# Reshaping a minibinder against FMN reductase

The target, an NADPH-dependent FMN reductase from Pseudomonadota: MQVVSLSGSPSPRSRSAWLLEWAHKHLAPRAKTARQLNLRGLPAFSLLTADFRDPDLCSAIDAVLDADVVLVGTPVYKAAYSGLLKTFLDLLPQDALAGKVVLPLATGGSPVHLLAIDYALKPVLGALGARHLLDGVFVADSQMPPHDTLGYLPDDAVLARLERALAPLAAQWPALPHSTPSRLPITESA

The starting binder, 93 residues long: GDDDDGVDWDNVNVAAVFDLDDPFFRYLLFGDLEAKDDPDDYDNAIAEGEMMYAMLMSMSPEQLREFLRILAQELRRNDPDLHDEYIAYVKSQ

Here is the predicted structure of the unmutated complex.
């Protein structure tokens, strides 16, 4: 499995970026390659002018084209995904997401902000060829209070929802062996 | 969806559901305002919710019913307890 994560947050401290990183690390044991792309770190002038000669932009686009799994994280802005995410998505070639599994993640201030996934983000991902588009995960800001050392401290229910959303990917790509189990396999209680 | 939630989604009274005076609808729109620890965050949550309300009120009744149906599906996946409150709210309107 080749995994790429696209963070559309313009802020260095971001709930959506935190969730995206958590999901990325959860998949990493199953990945031959895993790359986190913070889109705010791409050259802004090249993004805004579609400068396809920029090597950082080309590298980011190639990471998406080479991926089997694309995680997309965004804050909800103005009932939609971030303009930063849209600027990058606009530079992807037609059908860039064809044959890939795509998981959208979003955070926002209220329950109705989940609308941004279905009404704004999924149509754009579909236009890029995404046919295996997972339902996605929305997390309200109040479910992720700030924490001095961890960045954020999500409710246990949030992490359980993320694990359920990732379960189809875990079933399709088992973890790569890294250690021998210390005991015989048994069904563990939750 | 396939689950019988007991709501006739095609005939929901959207004017009754989108009621800014209802505390549950205000929670759906503005979120947990008491969890905001910064006055600017509080003011931003109010502004964002008012903008969302204005956008929703520009939709046709048929578009609003589809929004309510999708919200039910997403709440069932993301927050089953809130989903049950939401279904009860819609039925009560």
């Amino acid at each position: 499995m080749q995994v790429v994560s696209l963070s559309g947050s313009p802020s260095p401290r971001s709930r959506s970026a935190w969730l995206l990183e958590w999901a990325h690390k959860h998949l990493a044991p199953r990945a031959k390659t895993a790359r986190q792309l913070n889109l705010r770190g791409l050259p802004a002038f090249s993004l805004l002018t579609a400068d396809f000669r920029d090597p950082d932009l080309c590298s980011a686009i190639d990471a998406v084209l080479d991926a089997d799994v694309v995680l997309v994280g965004t804050p909800v802005y103005k009932a939609a995904y971030s303009g930063l995410l849209k600027t990058f998505l606009d530079l992807l070639p037609q059908d860039a997401l064809a044959g890939k599994v795509v998981l959208p993640l979003a955070t926002g201030g209220s329950p109705v902000h989940l609308l941004a996934i279905d009404y704004a983000l999924k149509p754009v991902l579909g236009a890029l060829g995404a046919r295996h588009l997972l339902d996605g995960v929305f997390v309200a800001d109040s479910q992720m209070p700030p924490h001095d050392t961890l960045g954020y401290l999500p409710d246990d229910a949030v992490l359980a929802r993320l694990e359920r959303a990732l379960a189809p990917l875990a079933a399709q790509w088992p973890a790569l062996p890294h250690s021998t189990p210390s005991r015989l396999p048994i069904t563990e209680s939750a | 969806g396939d689950d019988d939630d007991g709501v006739d989604w095609d005939n929901v009274n959207v004017a009754a559901v989108f009621d800014l005076d209802d505390p549950f609808f205000r929670y759906l729109l503005f979120g947990d305002l008491e969890a905001k620890d910064d006055p600017d965050d509080y003011d931003n949550a109010i502004a964002e919710g008012e903008m969302m309300y204005a956008m929703l009120m520009s939709m046709s009744p048929e578009q609003l019913r589809e929004f309510l149906r999708i919200l039910a599906q997403e709440l069932r996946r993301n927050d089953p307890d809130l989903h049950d409150e939401y279904i009860a709210y819609v039925k009560s309107q």

The target site centers on a helical stretch, P111 to K122, where nonpolar P111, V112, L114 and L115 sit alongside H113, D118 and Y119. Around it lie the target's Y77–A79 and G109–S110 loops, its D135–F138 segment and its helical R161. Initially, binder helix 1 meets target S110–V112, helix 2 meets K78, A79 and V112, helix 3 runs past L114 and L115 toward D135 and R161, and helix 4 touches P111.

All structures and outcomes here come from computation, and none from experiment. Each round modifies the current lead, the best design so far, and is compared with it.

## The binder's helices around target P111 and V112

Round 1. Following Y27W/N78Q, the complex shows essentially unchanged predicted binding. In the starting design, binder Y27 rests against target P111, and N78 has a backbone hydrogen bond to target R161. Both replacements enlarge the side chain while keeping its character, but neither can be placed reliably. The starting design remains the current lead.

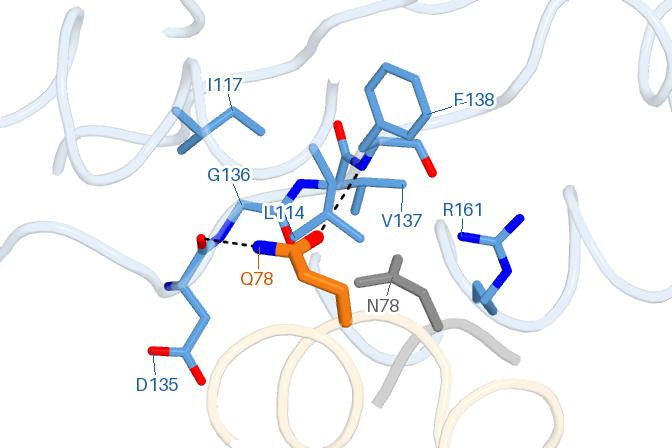
N78Q near target L114, D135–F138 and R161, with the old side chain gray, the new one orange and target residues blue. These views use one predicted model apiece and draw its polar contacts as dashes; a bond that most other predictions lack is treated as absent in the text.

Round 2. For L28P/M52N, the predicted result is a loss of binding relative to the current lead. Binder L28 lies on target P111 and hydrogen-bonds through its backbone to S110 and V112, while M52 covers target A79 and V112. The variant's pose is uncertain. Proline lacks a backbone NH and asparagine is short and polar, so either could be responsible. Both are dropped.

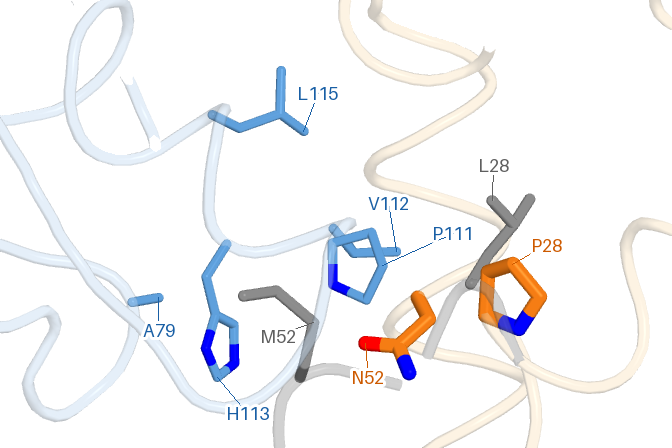
L28P/M52N beside target A79, P111, V112 and H113.

Round 3. Predicted binding after R26P/M55L deteriorates. Binder R26 has no steady target contact and M55 only grazes target A79, so the old contacts explain little, and the new ones are unresolved. Proline may disturb helix 1. The pair is discarded.

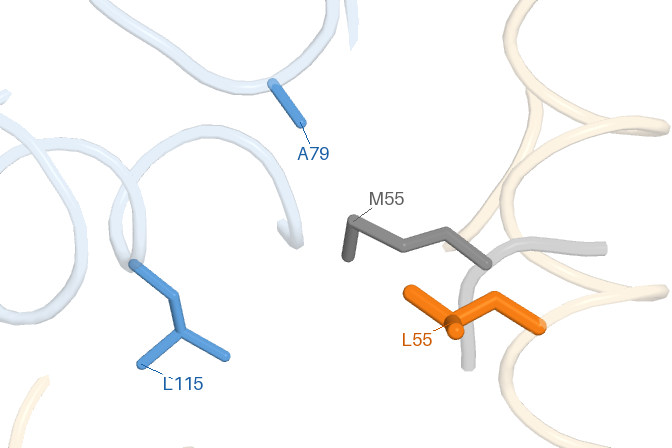
M55L near target A79 and L115.

Round 4. If L29F is made, binding is predicted to be better. Binder L29 offers a backbone hydrogen bond to target S110; F29 keeps it and adds packing on target V112, plausibly because the larger ring reaches that nonpolar side chain. Elsewhere, binder D32 meets target S142 and R77 forms a salt bridge with target D118, while M51, M52 and L71 lose some packing. L29F enters the current lead.

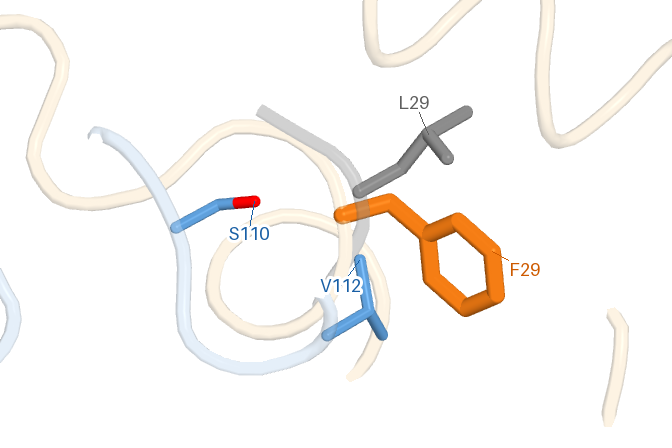
L29F with target S110 and V112.

Round 5. The L28Q/F29Y variant seems, by prediction, to bind far less strongly than the current lead. Both replacements bring polar groups to where binder L28 and F29 cover target P111 and V112. Burying such groups can be costly, but no dependable pose emerges to show which matters. Neither is kept.

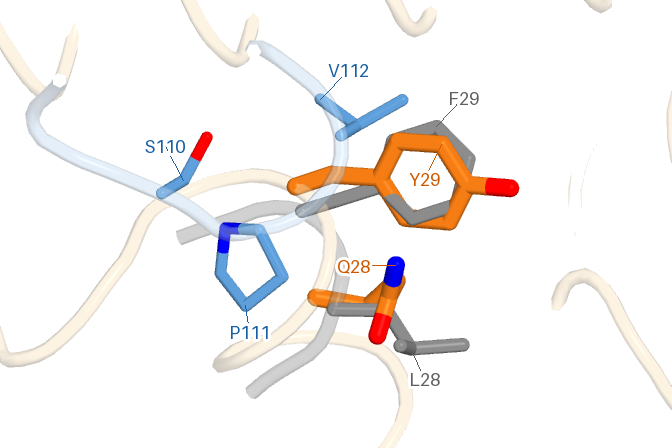
L28Q/F29Y against target S110, P111 and V112.

Round 6. Following L28R/L82W, the modelled complex shows severely impaired binding. Both binder leucines lie against target P111. A long cation and a bulky indole may crowd that small surface, although the variant cannot be positioned with confidence. The leucines stay.

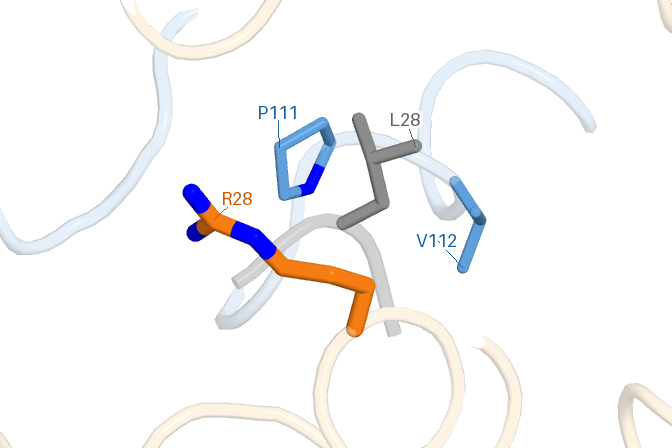
L28R beside target P111 and V112.

## Helix 3 and the edges of the site

Round 7. For D32Y/I70W, the computed result is a large loss of binding. In the current lead, binder D32 touches target S142 and I70 leans on target Y119. Two large aromatics may not fit these spots, but their placement is unresolved and their effects cannot be separated. Both are set aside.

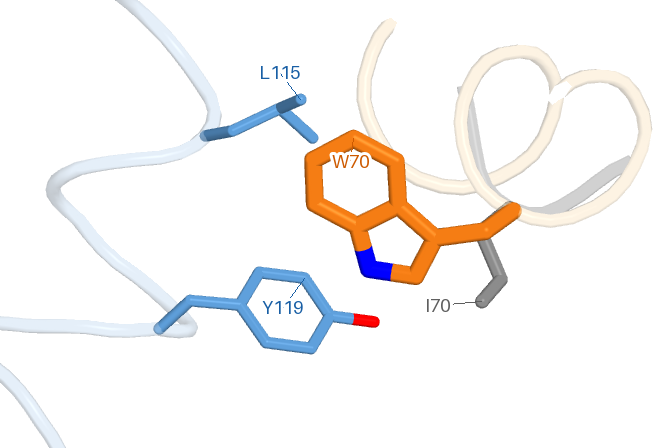
I70W near target L115 and Y119, with the variant laid onto the earlier design's pose.

Round 8. Predicted binding after Y27H/L82V remains comparable. Binder H27 lays its ring on target P111 as tyrosine does, while the shorter V82 loses steady contact. The F29 hydrogen bond to target S110 and the D32 contact disappear, and binder L71 gains packing on target L115. These changes may balance, and the current lead stands.

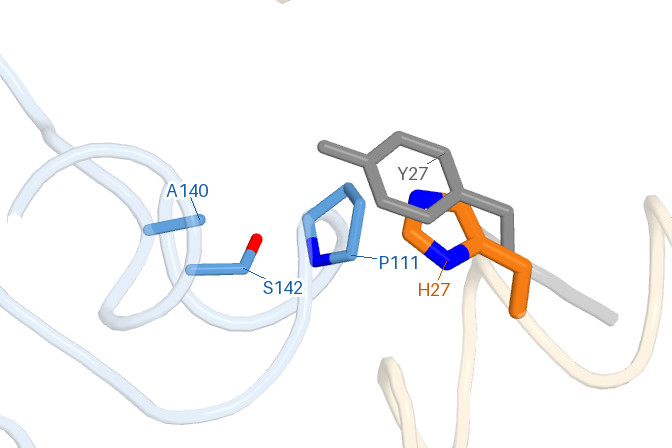
Y27H with target P111, A140 and S142.

Round 9. If N78D is made, binding is expected to be far poorer. Binder N78 sits against target L114, with a backbone hydrogen bond to R161. Aspartate has nearly the same shape but is charged and loses the side-chain hydrogen-bond donor. That might be awkward in this background, where binder E74 and target D118 are already acidic, though no reliable pose confirms it. N78 stays.

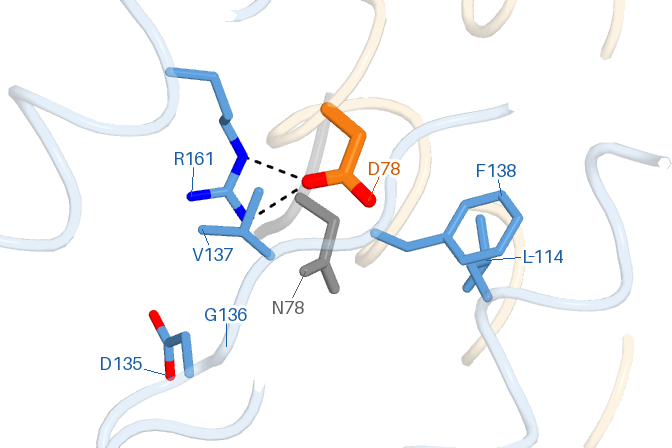
N78D among target L114, D135–F138 and R161.

Round 10. The M52W/E74G variant is predicted to bind more strongly than the current lead. Binder M52 has had no steady contact since L29F, whereas W52 reaches target V112. E74 lies on target L114 and L115 but holds its charge close to target D118; glycine gives up most of that packing and removes the like-charge pairing. Binder L71 now meets target L115, and N78 packs on I117 and hydrogen-bonds to D118, while R77 loses its salt bridge to target D135. Added nonpolar contact and relieved repulsion could both contribute. The pair is carried forward.

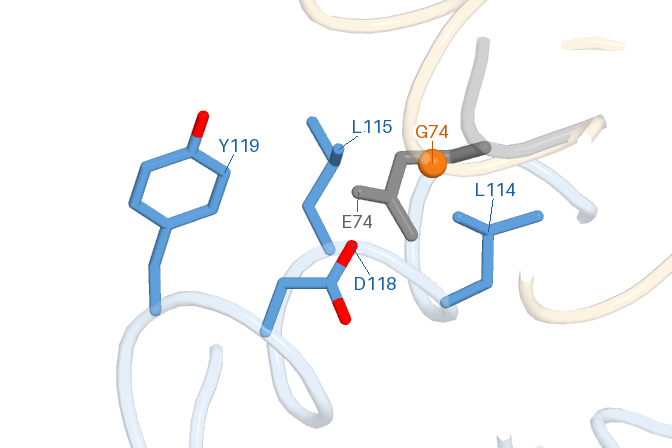
E74G facing target L114, L115, D118 and Y119.

## Contacts from target K78 across to R161

Round 11. Following M51I/N78D, the complex shows impaired predicted binding. The pose shifts, and binder I51 packs on target K78 where methionine has no steady contact. D78 gives up asparagine's hydrogen bonds to target D118 and G136, but packs on F138 and forms a salt bridge with R161. Binder R77 loses its salt bridge to target D118, and E48 trades a hydrogen bond to target H113 for one to the K78 backbone. The losses apparently outweigh the gains, and the current lead is unchanged.

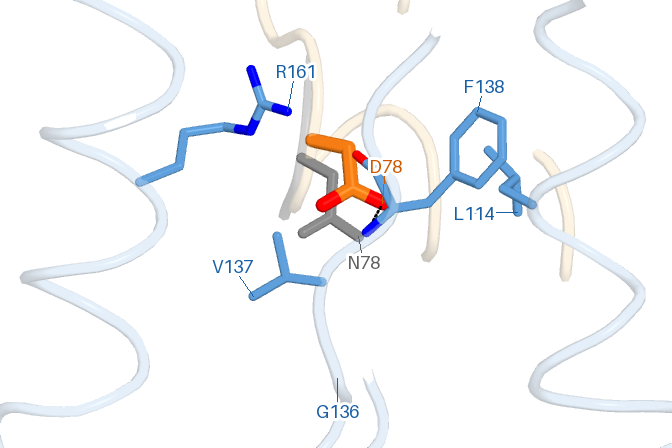
N78D near target G136, F138 and R161, with the old binder laid onto the new pose.

Round 12. For L28E/F30Y/F67N, the computed result is parity with the current lead. Binder E28 keeps the packing on target P111 and the backbone bond to V112, and adds one to S110, so a polar residue can be accommodated here. Y30, like F30, only brushes target G109 and S110, while N67 loses most of phenylalanine's contact with target L115. In a shifted pose, new helix 2 packing on target K78, A79 and H113 may compensate. None is adopted.

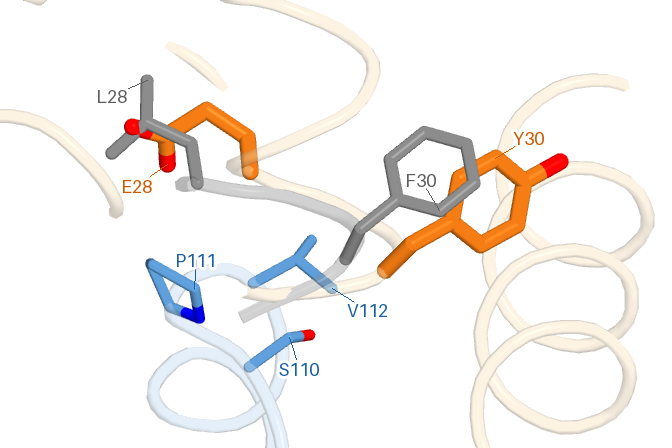
L28E/F30Y beside target S110, P111 and V112.

Round 13. Modelled binding after F30M/E48Q/L75F remains comparable. Binder position 30 stays marginal. Q48 loses glutamate's hydrogen bond to target H113, while F75 extends leucine's contact with target L114 to P111, and binder L71 gains target V112. Extra packing may offset the lost bond. The current lead is retained.

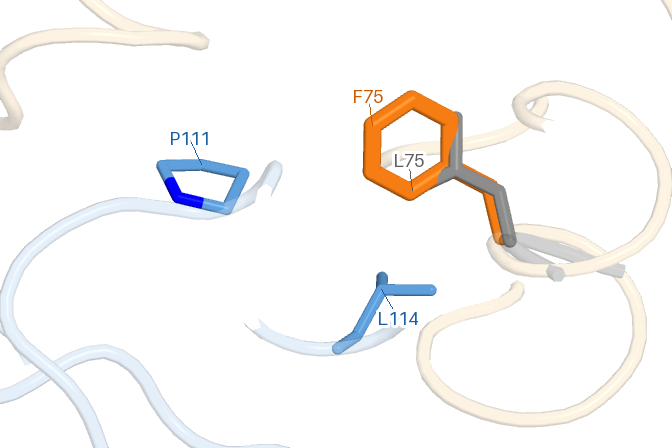
L75F against target P111 and L114.

Round 14. If M51I/I70R/N78D is made, binding is predicted to be better. The shift of round 11 recurs: binder I51 meets target K78, E48 bonds to that residue's backbone, and D78 engages target F138 and R161. The only sequence difference from round 11 is I70R, which therefore turns a predicted loss into a gain in this background. Yet R70 simply packs on target Y119, as isoleucine does, so the contacts do not explain why. Its positive charge may suit the neighborhood of target D118. All three replacements join the current lead.

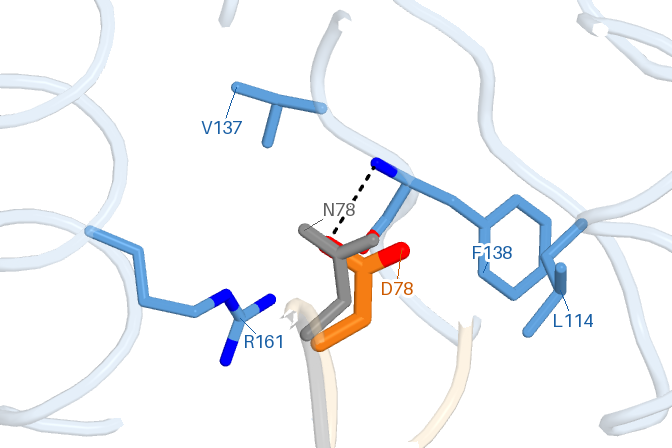
N78D with target V137, F138 and R161, the old binder laid onto the new pose.

Round 15. The Q63M/G74V variant seems, in the model, to bind much less strongly than the current lead. Binder M63 loses glutamine's faint contact with target Y119. V74 packs on target L114, which glycine hardly touches, and binder R70 leaves target Y119 for L115 and a salt bridge with D118, close to the like-charged K122. R77 loses its hydrogen bond to the target D135 backbone. A branched side chain at 74 may disturb how helix 3 sits, though it is not tested alone. Both are rejected.

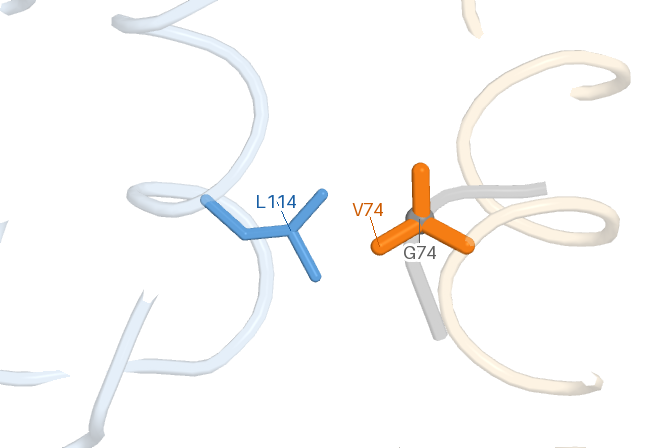
G74V next to target L114.

## Helix 2 and the interface rim

Round 16. Following E48N, the complex shows sharply impaired predicted binding. Binder E48 lies against target Y77 and H113 and hydrogen-bonds to the K78 backbone. N48 retains only the H113 contact, probably because the shorter, neutral side chain cannot engage the loop. E48 stays.

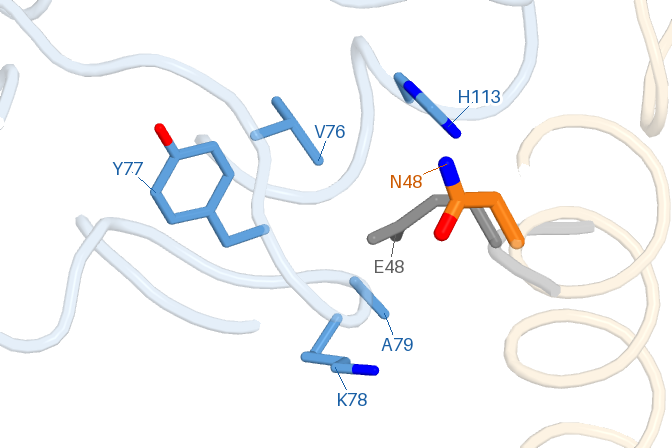
E48N near target Y77, K78, A79 and H113.

Round 17. For E48S, the predicted result is another large loss of binding. Serine likewise touches target H113 but loses Y77 and the K78 backbone bond. Reach, charge or both may matter; the equally long Q48 is tolerated in round 13, but with other replacements and in an earlier pose. Glutamate is kept.

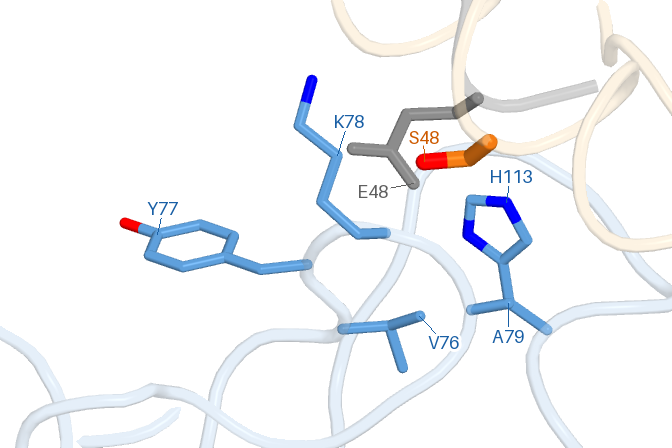
E48S near target Y77, K78, A79 and H113.

Round 18. Computed binding after E50L/D79N improves. Binder position 50 has no steady target contact before or after, and position 79 only skims target Q143. Elsewhere, binder W52 gains a hydrogen bond to target H113, and R77 gains packing on D135 and a backbone bond to R161, while D78 loses its own backbone bond to R161. The effect looks indirect, perhaps from removing two negative charges from an acidic binder. Both replacements are kept.

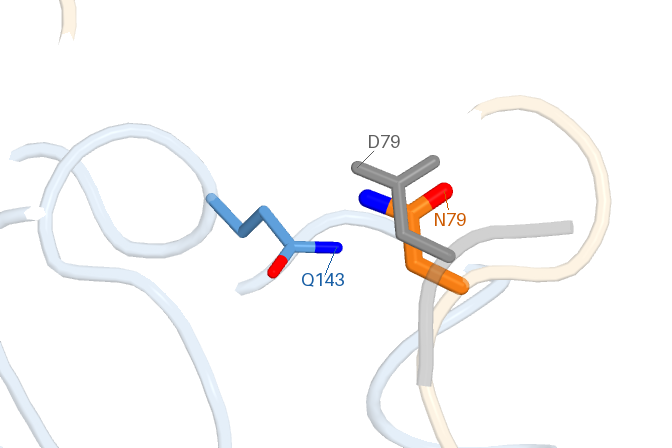
D79N beside target Q143.

## What the target favors

The best design overall carries L29F/E50L/M51I/M52W/I70R/E74G/N78D/D79N. It has a confidently modelled interface and is predicted to bind far better than the starting design.

Its sequence: GDDDDGVDWDNVNVAAVFDLDDPFFRYLFFGDLEAKDDPDDYDNAIAEGLIWYAMLMSMSPEQLREFLRRLAQGLRRDNPDLHDEYIAYVKSQ

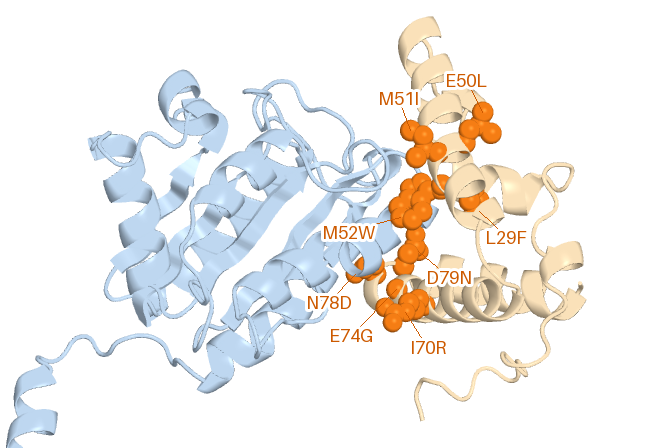
The whole final complex, with the target pale blue, the binder pale orange and side chains that differ from the start as orange spheres.

The predictions favor nonpolar coverage of target P111, V112, L114 and L115. Binder L28 and F29 combine packing with backbone hydrogen bonds to target S110–V112, and F29 is the clearest single gain. W52 spreads across target A79, V112, H113, L115 and A116, supported by binder F67, L71 and L75. Binder Y27 and L82 flank target P111, although positions 27, 30, 67, 75 and 82 each tolerate change in some combination.

At the edges, the predictions favor a long, acidic E48 that bonds to the backbone and charged side chain of target K78, with I51 packed alongside. On helix 3, they favor R70 over target Y119, glycine at 74, R77 bonded to the target D135–G136 backbone, and D78 paired with target R161. That aspartate depends on context, appearing in a gain only when R70 accompanies it. Neutral residues at binder positions 50 and 79 are favored as a pair.

The clearest things to avoid are short side chains at 48 and N78D on its own. Paired replacements also argue, less directly, against proline in helix 1, glutamine or arginine at 28, tyrosine at 29, large aromatics at 32, 70 and 82, and valine at 74.